# An antibody Fv against a MaoC-like protein

The target is a bacterial MaoC-like domain-containing protein. Its site consists mainly of strands and loops, with a short stretch of helix, and mixes nonpolar side chains with charged ones.

Target sequence: MKVRDMSQDSPVQMSFDVPRDARYFEDYVPGSCFQFGGVEVHQNEIIEFAAQFDPQPIHLDRDAAESGPFRGIIASGWHTIGLMMRLFVEHYLTSAASMASPGVDEVRWSVPVRPGDQLQVRITITEARPSRTKADRGLVHSFVEAVNQRDEVVASFKAMNIIGKRPSASRQ

Starting Fv: VH: EVQLVESGGGLIQPGGSLRLSCAASGLTVSSYQMSWVRQAPGKGLEWVSVIISPSLIHYADSVKGRFTISRDNSKNTLYLQMNSLRAEDTAVYYCARRKKNIFSWGQGTLVTVSS VL: DIQMTQSPSSLSASVGDRVTITCQASQDIYYYLNWYQQKPGKAPKLLIYDADKLHTGVPSRFSGSGSGTDFTFTISSLQPEDIATYYCQQTAKVPLTFGQGTRLEIK

The predicted pose of the binder on its target:
Amino acid sequence: MKVRDMSQDSPVQMSFDVPRDARYFEDYVPGSCFQFGGVEVHQNEIIEFAAQFDPQPIHLDRDAAESGPFRGIIASGWHTIGLMMRLFVEHYLTSAASMASPGVDEVRWSVPVRPGDQLQVRITITEARPSRTKADRGLVHSFVEAVNQRDEVVASFKAMNIIGKRPSASRQ
Amino acid sequence: EVQLVESGGGLIQPGGSLRLSCAASGLTVSSYQMSWVRQAPGKGLEWVSVIISPSLIHYADSVKGRFTISRDNSKNTLYLQMNSLRAEDTAVYYCARRKKNIFSWGQGTLVTVSS
Amino acid sequence: DIQMTQSPSSLSASVGDRVTITCQASQDIYYYLNWYQQKPGKAPKLLIYDADKLHTGVPSRFSGSGSGTDFTFTISSLQPEDIATYYCQQTAKVPLTFGQGTRLEIK
């Protein structure tokens, strides 16, 4: 893998101070921005996913898709969200203290995803707030973007995660 | 090491337009939450706008519809396009970079809106 | 939007005095609060971040405390160079609002 100059195609990646298995609510600091990569999108996987979950011809039928408005097979939007979730879990979400998600908001698909695309996920923590009713946890809001090899945002959503606090009494 | 230099301020008539620039060195503007903060003469600090990502941009109600924040990654520069300027927009405008909860500030550029 | 209310609006104190400024948020911001010092004609200077953490190079006479909605900024022994206006800023949620400021003068 080639080491890249940060000025070429990546934002400065902020690192968590701790690995995923030692992250707690307090490690999710508002204003932090991360970019994690990557996954290549494969045509056979596009077709396989769509056959199960989004069986539209633009995702399945190579000949019909070639004649269509996208001039080739494109990935289901839901497949793209699944790839984003994989990267989210693999790099960002605590494995020690993740409790639940009350949902996601404002899912958007803005650029078609094609076979051969290389996707990274960019994640900004937009809010981190203690639970009003449960002292041992908080709610983290994240803005999650899938970014292709041309630095275009292809999809985005707003994530909410309930994450347990560090079991320490040292913070006010 | 980190340096933010604002420019483009000046005297302008009400209803006019002005574009502010914030040239950055020692950081990549596209990697951080970038803000404009203003301060009217003798007054407090007022947040104006933030760009978190190309898809996540916010404005203060007092400037919404008139001001546009943007950035140019090739020039490593943050911009504030100010249209339909009013007397109450008179202020020193600061550029600020957020890294977690630590903010780096420019020196400011003065915008005066006067007949 | 989260409103930040600072008290007092202005303050006079003697060199060596303990000075206290308070900041109240309109909703729970955990410890995501910064304190700034600003001298005339200068950009704000970060003193305290995350309620109680001293920024690099800031003298130890400055401190902060609090969480939730009520925050306190303290100068343990006022020095002549501390004449300035002080601002709190919440960093929990955009828009990142400021208190109205506290002007500090020497008697």

HC and LC mark the binder's heavy and light chains, and unmarked residues belong to the target. Numbering is sequential along each chain. Every structure and effect on binding here is computed rather than measured.

## 1. HC N101T/LC V94I

HC Asn101 in CDR-H3 only grazes Val29 and Pro30, and LC Val94 in CDR-L3 has no lasting target contact. The double mutant ranks better and becomes the working design. HC Thr101 grazes the same pair, LC Ile94 just reaches Thr126, and LC Asp28 settles against Pro130, while HC Ser31 loses its hydrogen bond to the Val12 backbone. Packing may improve, but neither replacement can be credited alone.

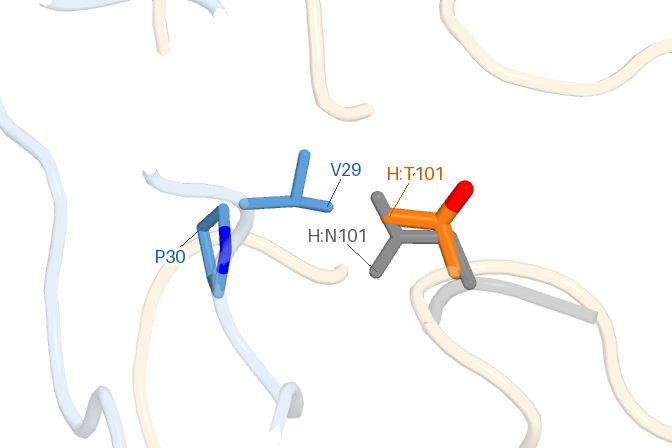
HC N101T beside Val29 and Pro30, with the old side chain gray, the new one orange and target residues blue. The close-ups each come from a single predicted structure, whose polar contacts are dashed; the description keeps to bonds found in a majority of the models.

## 2. HC Q33L

HC Gln33 in CDR-H1 lightly touches Gly31 and Thr124. With leucine, the design ranks far worse, so glutamine stays. The mutant cannot be placed reliably on the target, which leaves the cause unknown.

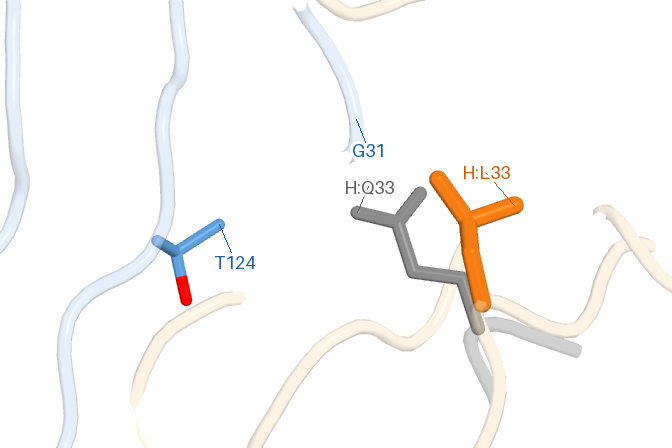
HC Q33L overlaid on the working design's pose, near Gly31 and Thr124.

## 3. LC P95T

LC Pro95 in CDR-L3 makes no consistent contact with the target. The threonine mutant is superior by the score and is carried forward. The new residue also stays clear of the target. Elsewhere, HC Ser31 gains a hydrogen bond to the Pro11 backbone, and HC Lys100 stops packing against Val29. Proline restricts the backbone, so its removal may help indirectly by letting the loop adjust.

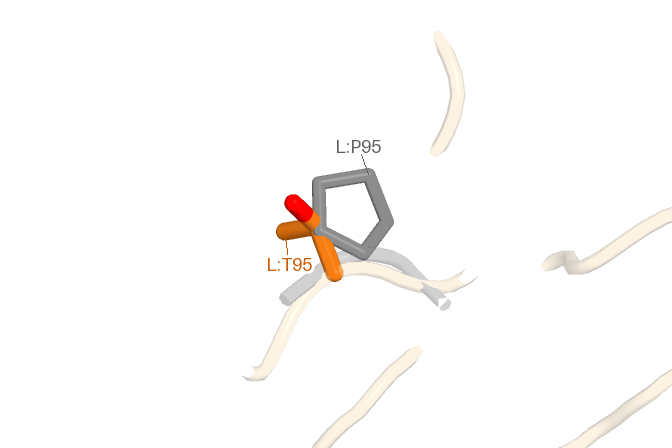
LC P95T, with no target residue near enough to draw.

## 4. LC Y30K

LC Tyr30 in CDR-L1 lies against Phe25, Glu26, Pro130 and Lys165, and hydrogen-bonds to Glu26. The modelled interaction gets far weaker, and tyrosine is retained. Lysine keeps only the Pro130 contact, and the backbone hydrogen bond between LC Ala92 and Ala128 disappears. Although lysine could in principle pair with Glu26, its flexible chain apparently cannot replace a broad ring bearing a hydroxyl.

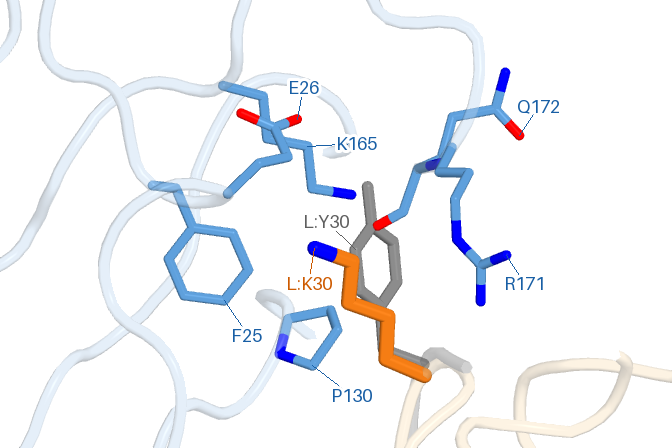
LC Y30K among Phe25, Glu26, Pro130 and Lys165.

## 5. HC S55T

HC Ser55 in CDR-H2 hydrogen-bonds to Glu145. The mutant ranks about the same and is not adopted. Threonine preserves the bond and adds contact with Val153, which suggests that the shared hydroxyl suffices and the extra methyl contributes little.

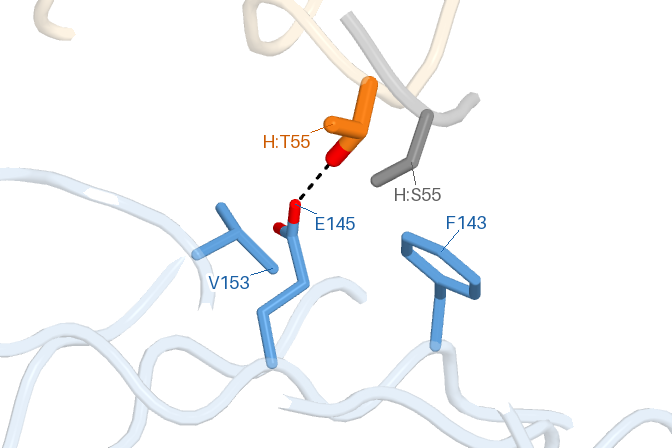
HC S55T with Phe143, Glu145 and Val153.

## 6. HC K99H

HC Lys99 in CDR-H3 brushes Ser7 and Met14. Predicted affinity is essentially unchanged, so lysine remains. Histidine rests more fully on Met14 and HC Lys100 regains Val29, but HC Ser31 loses its bond to Pro11. These changes may cancel, or each may matter little.

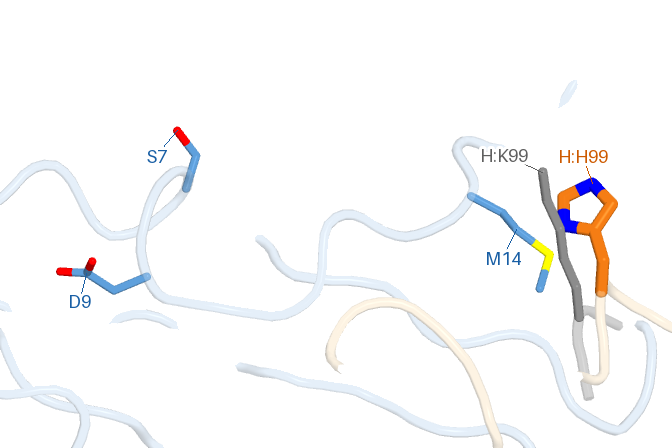
HC K99H near Ser7, Asp9 and Met14.

## 7. HC L27K

HC Leu27 in CDR-H1 makes marginal contact with Asp9. The mutant is level with the working design by the score and is set aside. Lysine forms no salt bridge with Asp9 and merely skims Val12, so this position is probably too peripheral to matter much.

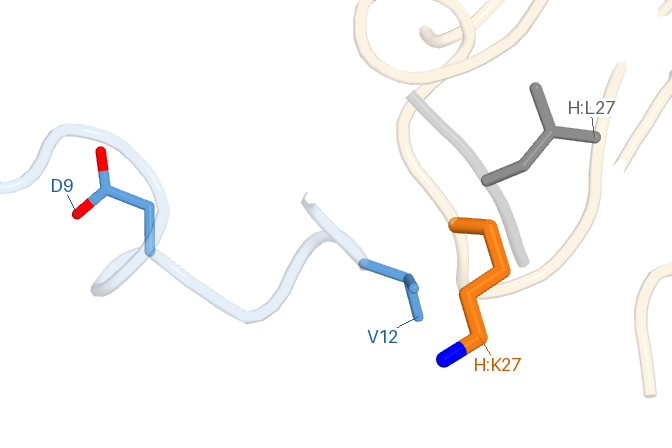
HC L27K beside Asp9 and Val12.

## 8. HC K99R/HC T101N

HC Lys99 grazes Ser7 and Met14, while HC Thr101, here returned to its starting identity, grazes Val29 and Pro30. Together the replacements are expected to reduce affinity, and both are dropped. The arginine finds no stable partner, and the asparagine keeps the same faint contacts. The pose shifts, bringing HC Leu56 onto Thr124 and HC Arg98 onto Pro30 but separating HC Ser31 from Pro11. That rearrangement may be the cost, though it cannot be assigned to either replacement.

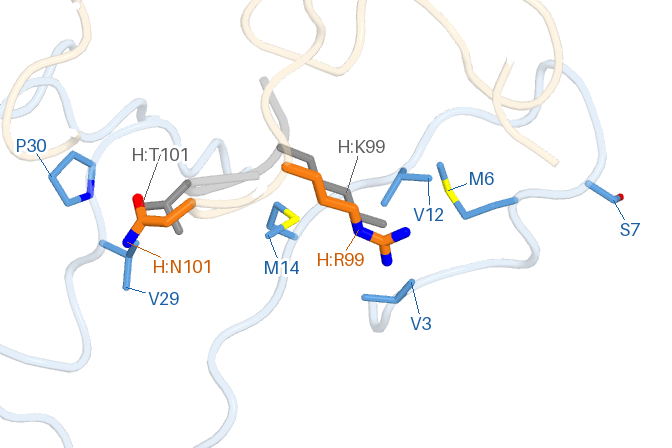
HC K99R/HC T101N with nearby residues including Ser7, Met14, Val29 and Pro30.

## 9. HC L56I

HC Leu56 in CDR-H2 rests on Phe143. Its isomer proves inferior by the score and is discarded. Isoleucine touches both Phe143 and Thr124, but the pose moves and HC Ser31 loses its hold on Pro11. Branching nearer the backbone may alter how the Fv sits, outweighing the added contact.

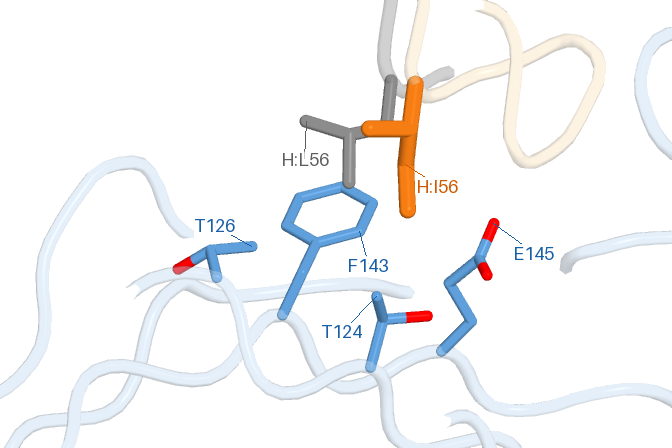
HC L56I with Thr124, Thr126, Phe143 and Glu145.

## 10. HC R97H

HC Arg97 in CDR-H3 forms a salt bridge with Asp9. The modelled interaction holds about steady, and the working design is unchanged. Histidine has no persistent target contact, so the bridge seems dispensable, perhaps because pairing the charges barely repays the cost of removing their water.

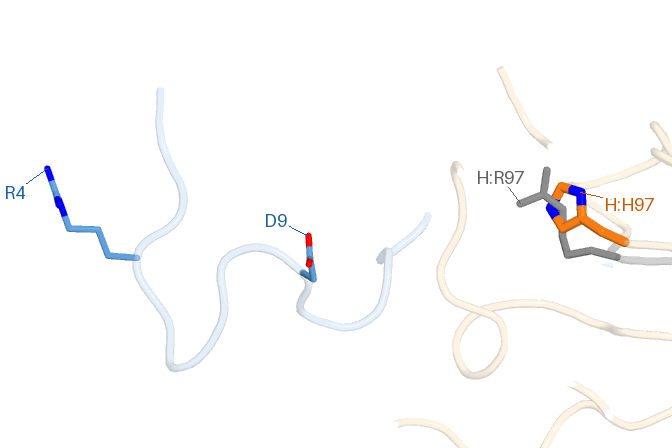
HC R97H near Arg4 and Asp9.

## 11. LC K93G

LC Lys93 in CDR-L3 lies along Glu127. Removing its side chain leaves the ranking much as it was, and lysine is kept. Glycine only skims Thr126 and Glu127. In the shifted pose, HC Arg98 meets Pro30 and HC Lys100 meets Val29, which may compensate.

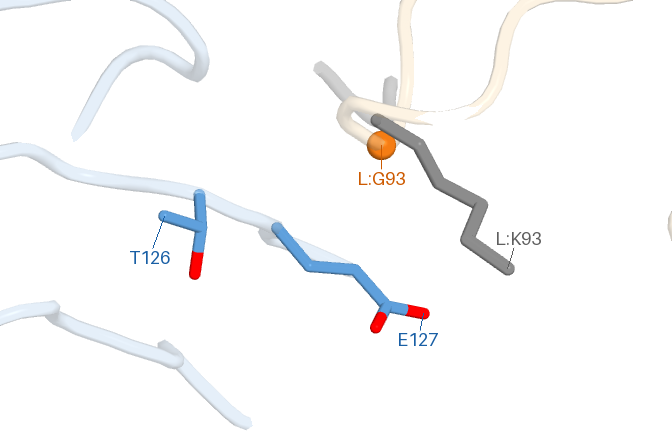
LC K93G beside Thr126 and Glu127.

## 12. LC D28W

LC Asp28 in CDR-L1 sits against Pro130. The tryptophan mutant ranks worse and is rejected. Its ring contacts Arg132 instead, LC Tyr30 loses both its packing and its hydrogen bond with Glu26, and HC Ser31 loses its bond to Pro11. The added bulk probably disturbs the seating of the nearby tyrosine.

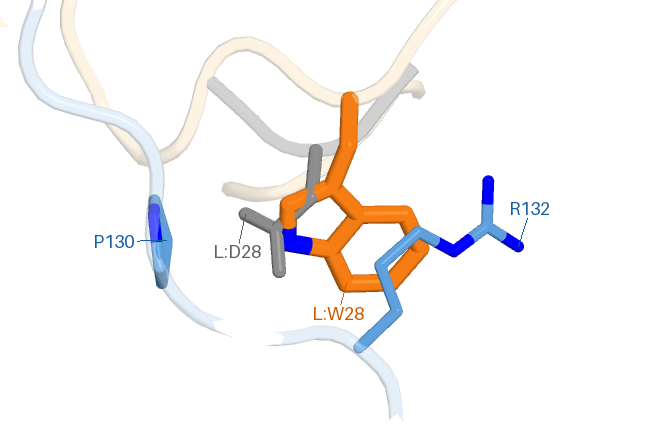
LC D28W with Pro130 and Arg132.

## 13. LC A92H

LC Ala92 in CDR-L3 shares a backbone-to-backbone hydrogen bond with Ala128. With histidine the modelled interaction gets weaker, so alanine stays. The new residue trades that bond for packing and a hydrogen bond with Glu127. The pose shifts, adding contacts with Met14, Val29 and Arg129 while parting LC Asp28 from Pro130 and HC Ser31 from Pro11. A small side chain likely lets the backbones pair, which the new contacts do not make up for.

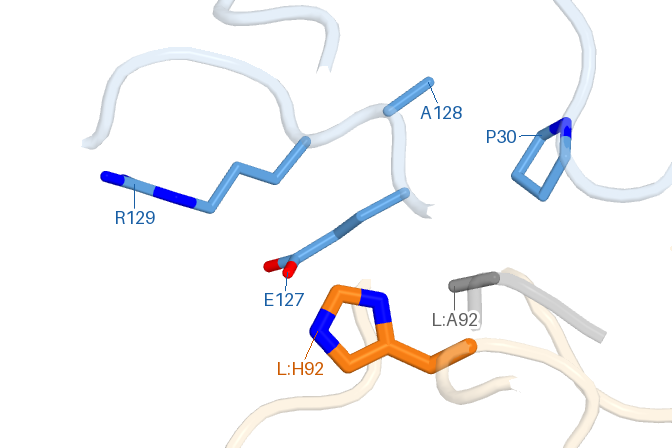
LC A92H among Pro30, Glu127, Ala128 and Arg129.

## 14. HC L56N/HC T101N

HC Leu56 packs against Phe143, and HC Thr101 lightly touches Val29 and Pro30. This mutant is far inferior by the score and is not kept. Both asparagines retain those partners, yet LC Tyr30 leaves Phe25 and LC Ala92 loses its bond to Ala128. A polar amide plausibly suits Phe143 less than leucine does, but the effects of the two replacements are not separated.

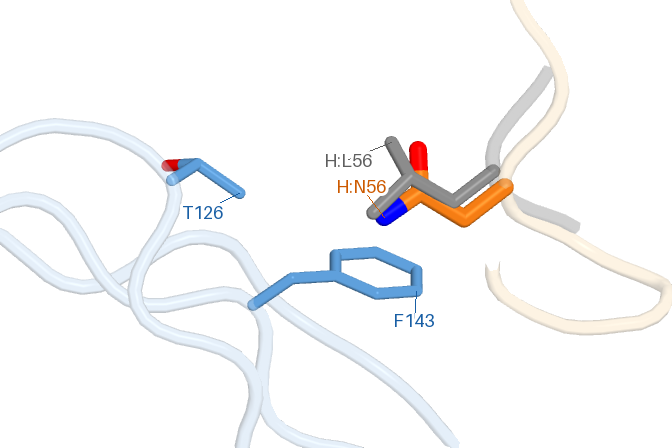
HC L56N beside Thr126 and Phe143.

## 15. HC Q33L

HC Gln33 now has no regular target contact. Leucine is expected to enhance affinity and joins the working design. It packs against Gly31 and Thr124, while HC Lys100 regains Val29 and HC Ser31 gives up its bond to Pro11. A nonpolar side chain may fit well over the surface that glycine leaves open.

The same replacement ranks far worse in mutant 2, whose sequence differs only in lacking LC P95T. Its benefit may therefore depend on that change, although the earlier uncertain pose makes this tentative.

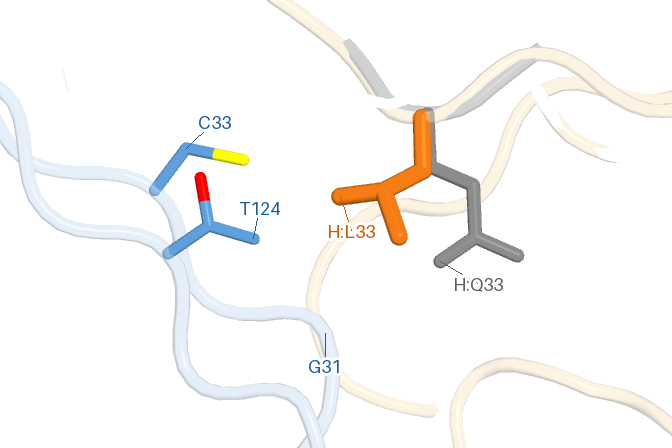
HC Q33L with Gly31, Cys33 and Thr124.

## The resulting design

The best design is mutant 15, carrying HC Q33L/HC N101T/LC V94I/LC P95T. It ranks far better than the start, and its interface is predicted with confidence.

Final Fv: VH: EVQLVESGGGLIQPGGSLRLSCAASGLTVSSYLMSWVRQAPGKGLEWVSVIISPSLIHYADSVKGRFTISRDNSKNTLYLQMNSLRAEDTAVYYCARRKKTIFSWGQGTLVTVSS VL: DIQMTQSPSSLSASVGDRVTITCQASQDIYYYLNWYQQKPGKAPKLLIYDADKLHTGVPSRFSGSGSGTDFTFTISSLQPEDIATYYCQQTAKITLTFGQGTRLEIK

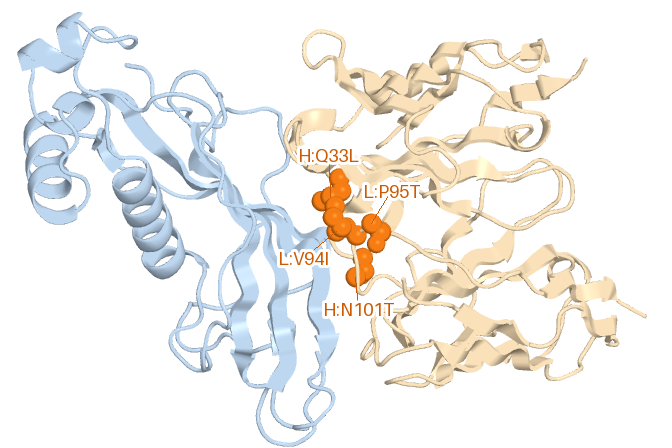
The final complex, with the target pale blue, the binder pale orange and side chains that differ from the start as orange spheres.

## What the target wants

On the light chain, the predictions favor tyrosine at LC 30, with its ring against Phe25 and Pro130 and a hydrogen bond to Glu26. They also favor a small residue at LC 92, whose backbone pairs with Ala128. LC Ile94 adds packing and a similar backbone bond at Thr126 in the final model, and threonine is preferred to proline at LC 95.

On the heavy chain, they favor leucine at HC 56 against Phe143 and, with LC Thr95 present, leucine at HC 33 over Gly31 and Thr124. HC Ser53 and HC Ser55 offer hydroxyls to Glu145. Support for HC Thr101 comes only from paired replacements.

The replacements tried singly at HC 27, 55, 97 and 99 and at LC 93 are about neutral. The predictions argue against lysine at LC 30, bulk at LC 28 or LC 92, and isoleucine or probably asparagine at HC 56, even where such changes create new contacts.